How does a small protein grip a surface made largely of β-strands, where oily side chains lie among charges, hydroxyls and backbone groups that water already satisfies? A binder must cover the nonpolar parts and repay each polar group it buries with a new partner. That was the problem posed to an 85-residue minibinder by SoxZ, a thiosulfate oxidation carrier complex protein from Pseudomonadota.

Target sequence: MARPTRILVPKTAKKGEVIEIKTIINHHMETGFRRDDVGRVIPRDIITRFRCTFGGEVVFAMELFTGIAANPFIAFTTVATESGELAFEWEDQNGEVTRATATISVA

Starting binder: GKLTLVPGPNPGKKQKKVLKKVKKELKKEAKTEKDLKKAVKKARKKLEKELGIEVKVEEVKNKHQLTYVLMGEGFYLVATMNLLN

Here is the predicted structure of the unmutated complex.
């Protein structure tokens, strides 16, 4: 099931520069502690893991927990090594993966 | 190499206070890969002790960078060491 994402990455960087990457995925991050109007528990539905690869090599990974707010914002850093593709994966608790990509030019 | 620290958004008040101390200690202590690994282990224990929660650590290492992510309820902290410079 598609989930809208937004990726902010510098279009260009110098080789060896540490760059900051910012990501958002549109996801309600339902905790499993809320109840509906008739008192039934609303089932947990969260993103549990995020991963970024750069030129196929993993450069960042983390877990997400129920304490993360809706539309999780993830900021991290990596070293710009060469021009190429950044690939992003968000995995939910059922193993469904949302993917996005971005490119960067490294001089 | 040079160390860059990026905290996650909107930590709780208690988390924010402890993270501020941890960030200062990491910047002071982590000059090499070995120093960073030791400093992260110390930071994890301090966060667990002061916050009373489990803190997980993810390591991502390649020849260009060493990154640790410390993750717990209500926060994360990203520490990236540039190995090229």
């Amino acid at each position: 099931m598609a989930r809208p994402t937004r990726i902010l990455v510098p279009k260009t960087a110098k080789k060896g520069e540490v760059i900051e990457i910012k990501t958002i995925i549109n996801h309600h991050m339902e905790t499993g502690f809320r109840r509906d109007d008739v008192g039934r528990v609303i089932p947990r539905d969260i993103i549990t893991r995020f991963r970024c690869t750069f030129g196929g090599e993993v450069v960042f990974a983390m877990e997400l927990f129920t304490g993360i707010a809706a539309n999780p914002f993830i900021a991290f850093t990596t070293v710009a090594t060469e021009s190429g593709e950044l690939a992003f994966e968000w995995e939910d608790q059922n193993g469904e993966v949302t993917r996005a990509t971005a490119t960067i030019s490294v001089a | 190499g040079k160390l860059t620290l990026v905290p996650g958004p909107n930590p709780g008040k208690k988390q924010k206070k402890v993270l501020k101390k941890v960030k200062k200690e990491l910047k002071k202590e982590a000059k090499t890969e070995k120093d960073l690994k030791k400093a992260v282990k110390k930071a994890r224990k301090k966060l667990e002790k002061e916050l009373g929660i489990e803190v997980k650590v993810e390591e991502v290492k390649n020849k260009h960078q060493l990154t640790y992510v410390l993750m717990g309820e209500g926060f994360y902290l990203v520490a990236t060491m540039n190995l090229l410079n």

Every structure here was modelled, so read each binding effect as a prediction, not a measurement.

At the start, the binder's Val60, Val69 and Val78 gathered around target Phe60, while its Met71 and Tyr76 covered target Met62. Below, target residues are always labelled as such, and all others belong to the binder.

In round 1, the complex carrying Gln65His+Leu84Thr+Asn85Ile was predicted to be less stable than the starting one. Gln65 had hydrogen-bonded to the backbone of target Val59 and Val79. Histidine kept a bond to target Thr78 but lost those backbone links, and the smaller Thr84 gave up leucine's contact with target Val79. Either loss may have mattered, and the starting design stayed.

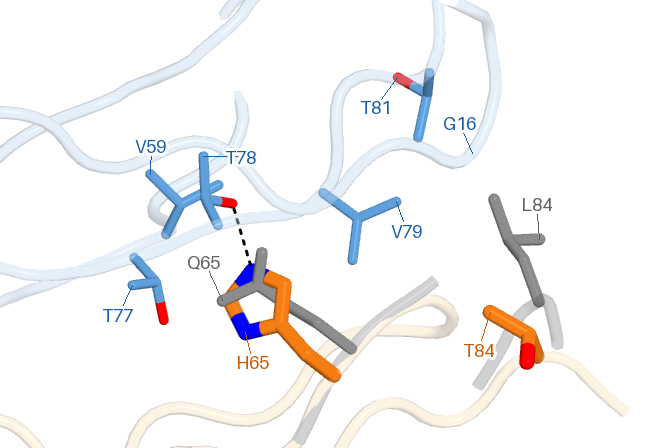
Gln65His and Leu84Thr near target Val59, Thr78 and Val79, with old side chains gray, new ones orange and target residues blue. In every panel, a dashed line is a polar contact in that particular model; the text follows the consensus of the predictions, so the two can differ.

In round 2, predicted binding by the Arg44Leu+Glu58Gln+Val60Ile+Thr80Asn variant surpassed that of the start. On strand 2, isoleucine kept valine's contacts with target Val58, Val59 and Phe60 and also reached target Ala61. That extra nonpolar coverage may have outweighed losing Glu58's salt bridge to target Arg49 and Thr80's hydrogen bond to target Thr77. Position 44, on a helix, made no lasting contact. All four mutations were carried forward.

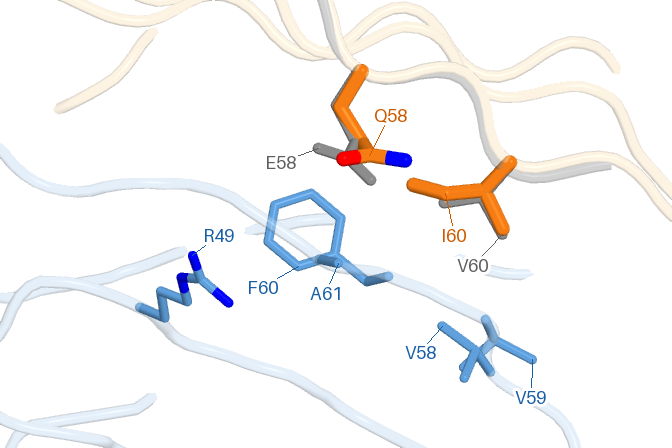
Val60Ile and Glu58Gln with target Arg49 and Val58 through Ala61.

Applied to the best design so far in round 3, Lys56Tyr+Asn62Tyr+Asn80Gln was predicted to favor binding. On strand 4, Asn80 had only grazed the target, whereas glutamine, one methylene longer, hydrogen-bonded to both backbone and side chain of target Thr77. Tyr62 traded a hydrogen bond to target Glu57 for added packing on target Val59, and Lys63 now paired with that glutamate. Tyr56 stayed against target Phe65 but lost lysine's salt bridge to target Glu63. All three were kept.

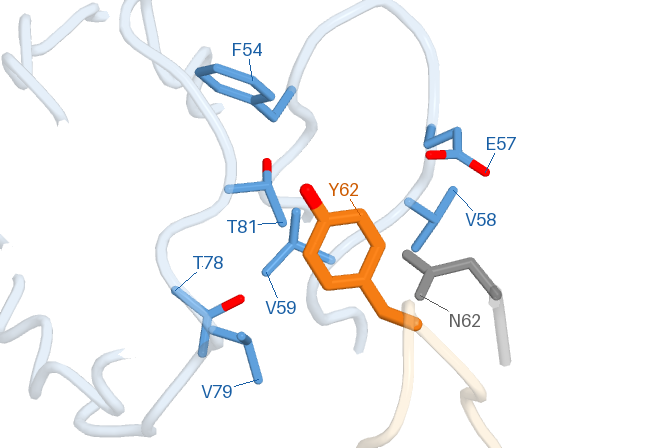
Asn62Tyr beside target Glu57 and Val59.

Round 4 brought Leu19Phe+Tyr56Lys+Glu59Lys+Gln80Asn. Relative to the best design so far, predicted affinity fell sharply. No reliable bound arrangement emerged, so only the old contacts offered clues: Gln80 had held target Thr77, Tyr56 had touched target Phe65, and the other two positions had no steady partner.

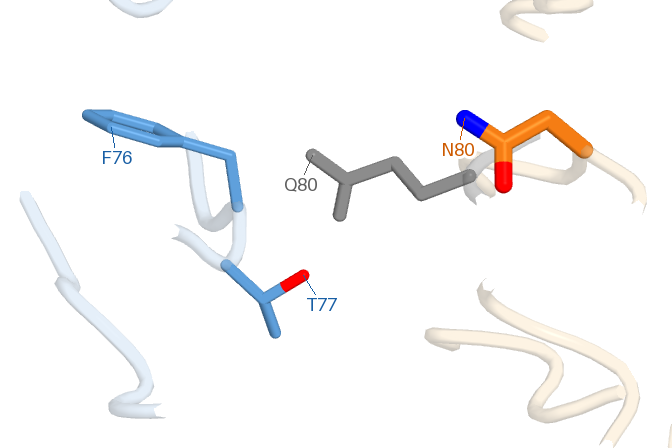
Gln80Asn beside target Phe76 and Thr77.

Carrying Tyr62Trp+Met71Ala+Tyr76Phe+Asn82Phe, the modelled complex of round 5 appeared far less stable than the best design so far, and its geometry was uncertain. Met71 had stretched across target Met62, Glu63 and Phe65, which alanine probably could not cover. Phenylalanine also lacked the hydroxyl with which Tyr76 presumably bonded to the backbone of target Phe73.

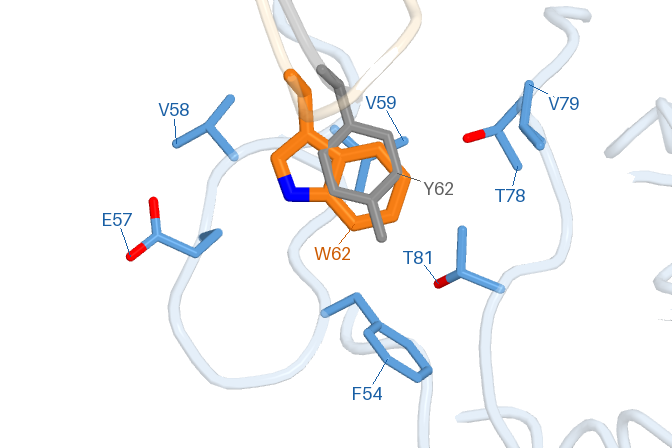
Tyr62Trp near target Glu57 and Val59.

In round 6, computed binding by the Met71Arg+Gly74Ala+Gln80Ile variant trailed far behind the best design so far. The binder could not be placed with confidence. Arginine brought charge to methionine's largely oily patch, and isoleucine's side chain could not hydrogen-bond to target Thr77. Alanine may also have strained the loop where Gly74 had bonded, backbone to backbone, with target Thr66.

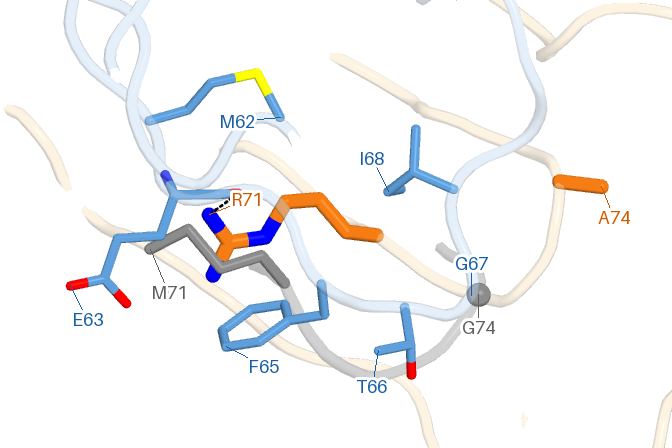
Met71Arg and Gly74Ala with target Met62, Phe65 and Thr66.

Applied in round 7, Lys14Asp+Tyr62Asn+Gln80Asn was predicted to disfavor binding. Asn62 regained its hydrogen bond to target Glu57, but tyrosine's packing on target Val59 went, as did Lys63's salt bridge. Asn80 merely brushed target Thr77, and position 14 stayed off the interface. This round could not separate the effects at positions 62 and 80.

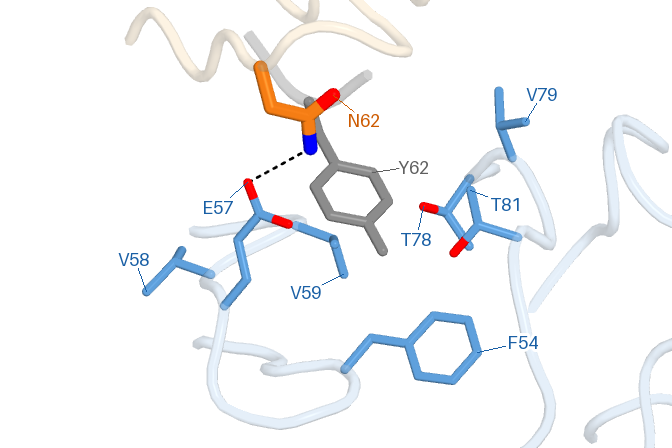
Tyr62Asn with target Glu57, Val59 and Thr81.

Round 8 tried Asn10His+Tyr62Asn+Gln80Asn+Leu83Ile. Expected affinity was lower than for the best design so far. Neither loop residue, His10 or Ile83, engaged the target. Asn62 only rested on target Glu57, and Asn80 again lacked glutamine's bonds to target Thr77, which cast suspicion on the recurring pair.

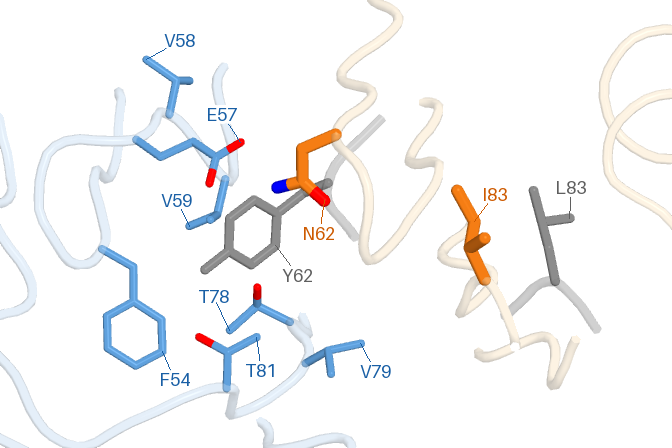
Tyr62Asn and Leu83Ile with target Glu57, Val59 and Val79.

With Lys2Arg+Gln58Glu+Tyr62Asn+Gln80Asn, the complex in round 9 was computed to be less stable than the best design so far. The binder shifted, Arg2 made a backbone hydrogen bond with target Asp37, and Glu58 recovered the salt bridge to target Arg49. Asn80 bonded to target Thr77 but not to its backbone, and Asn62 lost tyrosine's contact with target Val59. The new polar links apparently did not compensate.

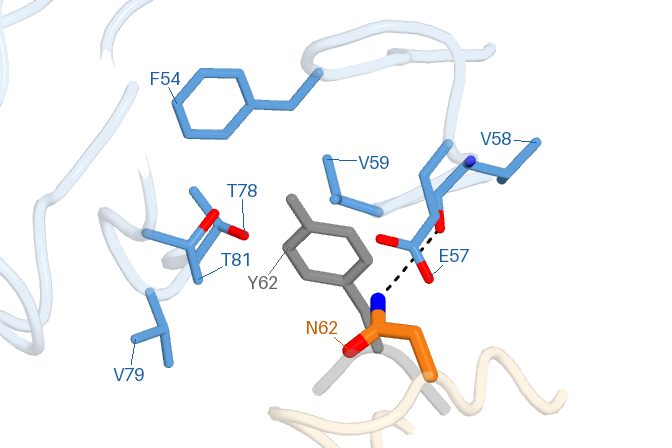
Tyr62Asn near target Glu57, Val79 and Thr81.

In round 10, predicted binding by the Tyr76Arg+Val78Ala+Asn82Arg variant fell far short of the best design so far, with no dependable model of the complex. All three mutations lay on strand 4, where Tyr76 had covered target Met62 and Ile74, and Val78 had met target Phe60. Adding charges while removing nonpolar bulk probably suited that surface poorly.

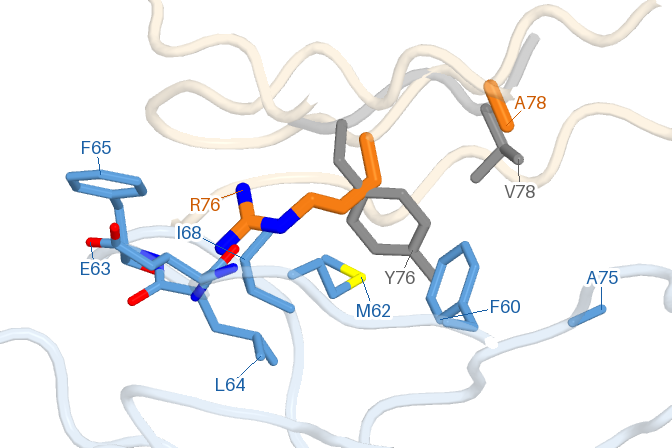
Tyr76Arg and Val78Ala, laid onto the earlier design's pose, with target Phe60 and Met62.

Introduced in round 11, Gln65Leu+Gly72Tyr+Tyr76Val+Gln80Leu strongly disfavored binding in the prediction and left the binder's placement unresolved. Both glutamines had hydrogen-bonded to target Thr77, which leucine side chains cannot do. Valine lacked Tyr76's reach, and Tyr72 added bulk near target Phe65. Any of these could have contributed.

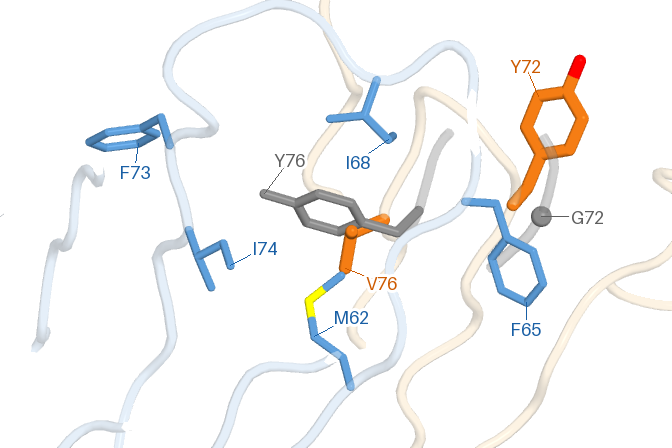
Tyr76Val and Gly72Tyr, overlaid on the earlier design's pose, with target Met62, Phe65 and Phe73.

Round 12 tested Lys63Thr+Gln65Ile+Tyr76Trp. Against the best design so far, computed affinity was greatly lowered, and no trustworthy binding geometry was found. The side chains that had paired with target Glu57 and Thr77 were gone from positions 63 and 65. Tryptophan, though aromatic, may not have reproduced tyrosine's fit against target Met62 and Ile74.

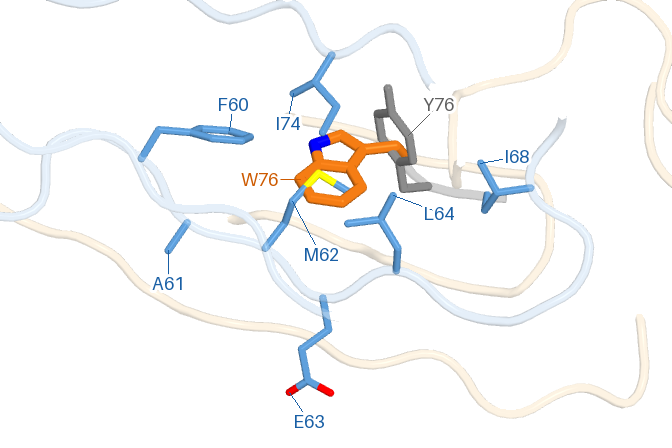
Tyr76Trp, placed on the earlier design's pose, near target Met62 and Ile74.

Carrying Tyr62Lys+Thr67Ile+Val69Lys+Gly74Tyr in round 13, the modelled complex appeared much less stable than the best design so far. Its contacts could not be read reliably. On strand 3, Thr67 and Val69 had both lain against target Phe60, so Lys69 risked burying a charge. Tyr74 may have distorted the loop that met target Thr66.

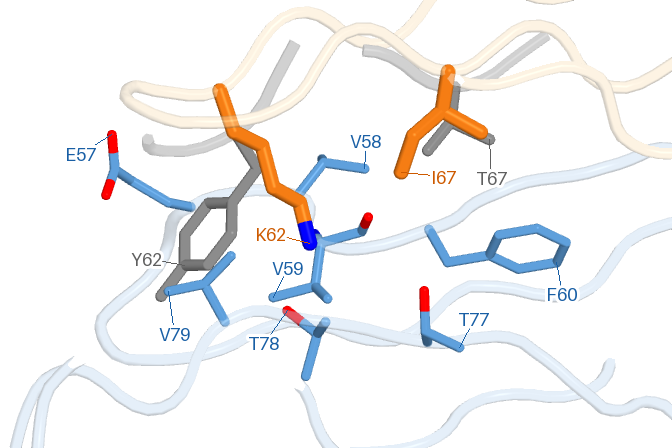
Tyr62Lys and Thr67Ile, superimposed on the earlier design's pose, with target Glu57, Val59 and Phe60.

In round 14, expected binding by the Pro9Phe+Tyr62Ile+Gly74Ser+Gln80Ser variant lagged far behind the best design so far, again without a credible bound structure. Serine was probably too short to replace Gln80 at target Thr77, and position 74 lost glycine's backbone freedom. The changes near target Ile68 (Pro9) and target Val59 (Tyr62) could also have contributed.

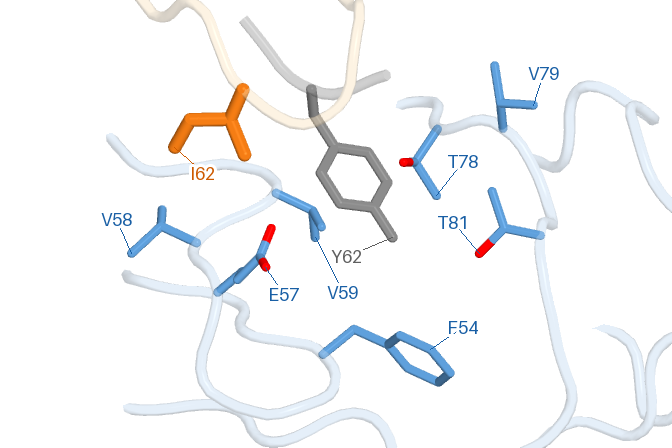
Tyr62Ile beside target Glu57 and Val59.

Applied in round 15 to the best design so far, still that of round 3, Pro7Thr+Gly8Val+Tyr56Lys+Tyr62Asn was predicted to favor binding. Lys56 restored the salt bridge to target Glu63 while still lying against target Phe65. Thr7 had no steady partner, Val8 skimmed target Ile68, and neighbouring Pro9 returned to target Phe73. Asn62 made only glancing contact, suggesting that tyrosine was dispensable there and that Gln80Asn was the likelier liability in rounds 7 to 9. All four mutations were carried forward.

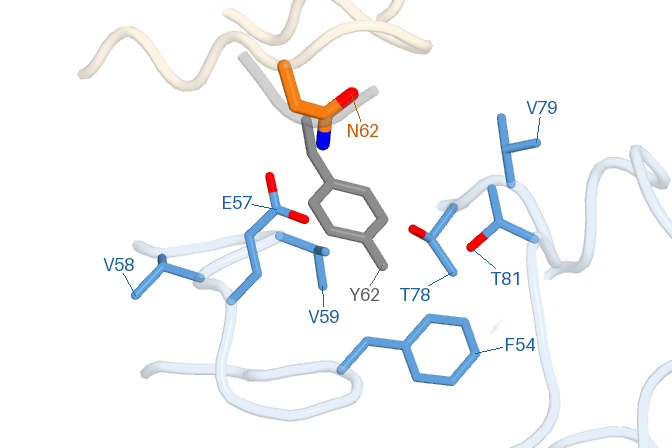
Tyr62Asn with target Glu57, Val59 and Val79.

Round 16 introduced Thr4Leu+Thr32Asn+Leu44Gln+Gln80Asn. Predicted affinity dropped far below that of the best design so far. Leu4 gained packing on target Val18 and Thr77, while positions 32 and 44 remained out of contact. Asn80 kept a hydrogen bond to target Thr77 but lost the backbone bond and the packing on target Phe76 and Thr77. That loss was a plausible cause, though the contacts did not explain so large a drop.

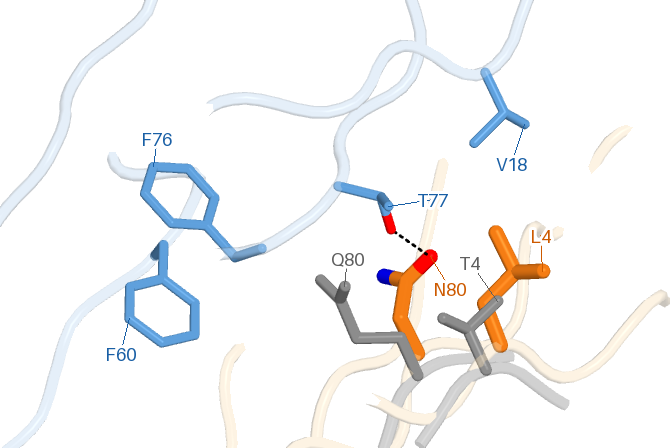
Gln80Asn and Thr4Leu with target Val18, Phe76 and Thr77.

With Thr4Asn+Lys14Glu+Lys46Glu+Gln58Glu in round 17, the modelled complex appeared about as stable as the best design so far, which was retained. Asn4 only grazed target Thr77, and the new helix glutamates found no target partner. Glu58 rebuilt the salt bridge to target Arg49, perhaps to little effect because water competes well for such charges.

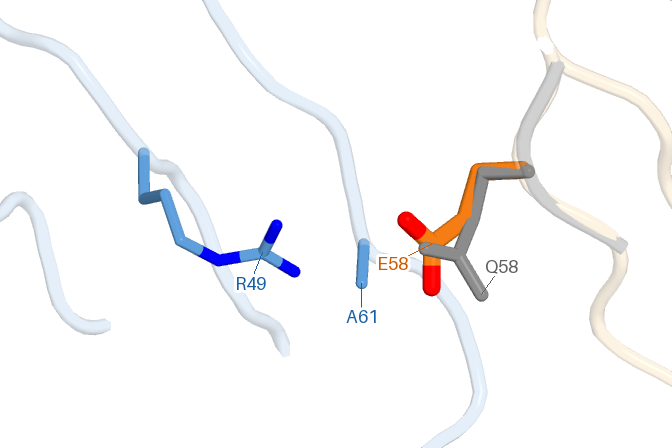
Gln58Glu beside target Arg49 and Ala61.

The best design overall came from round 15 and differed from the start by Pro7Thr+Gly8Val+Arg44Leu+Glu58Gln+Val60Ile+Thr80Gln. It was predicted to bind far better than the start, with a confidently modelled interface.

Final binder: GKLTLVTVPNPGKKQKKVLKKVKKELKKEAKTEKDLKKAVKKALKKLEKELGIEVKVQEIKNKHQLTYVLMGEGFYLVAQMNLLN

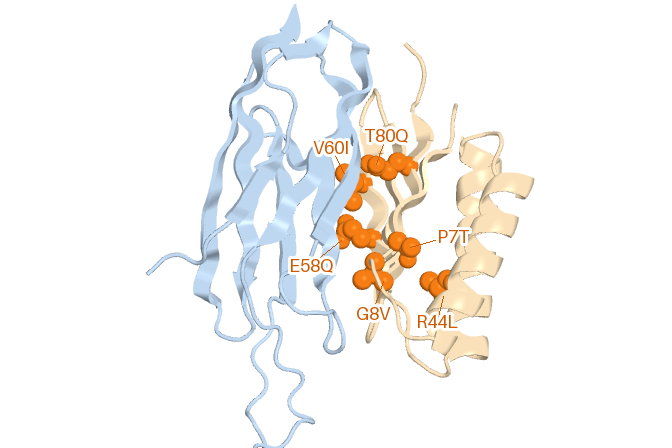
The whole final complex, with the target pale blue, the binder pale orange and side chains that differ from the start as orange spheres.

Because mutations always came in groups, the preferences of single positions remain inferences. The predictions favor a largely nonpolar centre, with Ile60, Thr67, Val69 and Val78 around target Phe60, and Met71 and Tyr76 over target Met62. Around it, they favor groups that reach the target's backbone: glutamines at 65 and 80 for target Thr77, tyrosine at 76 for target Phe73, and glycine at 74 for target Thr66. Lysine at 56 suits target Glu63 and Phe65, whereas an aromatic ring at 62 and a salt bridge to target Arg49 appear optional. The predictions argue against shrinking or charging the central side chains, replacing Gly74 or Tyr76, and exchanging either of those glutamines for something shorter or purely oily.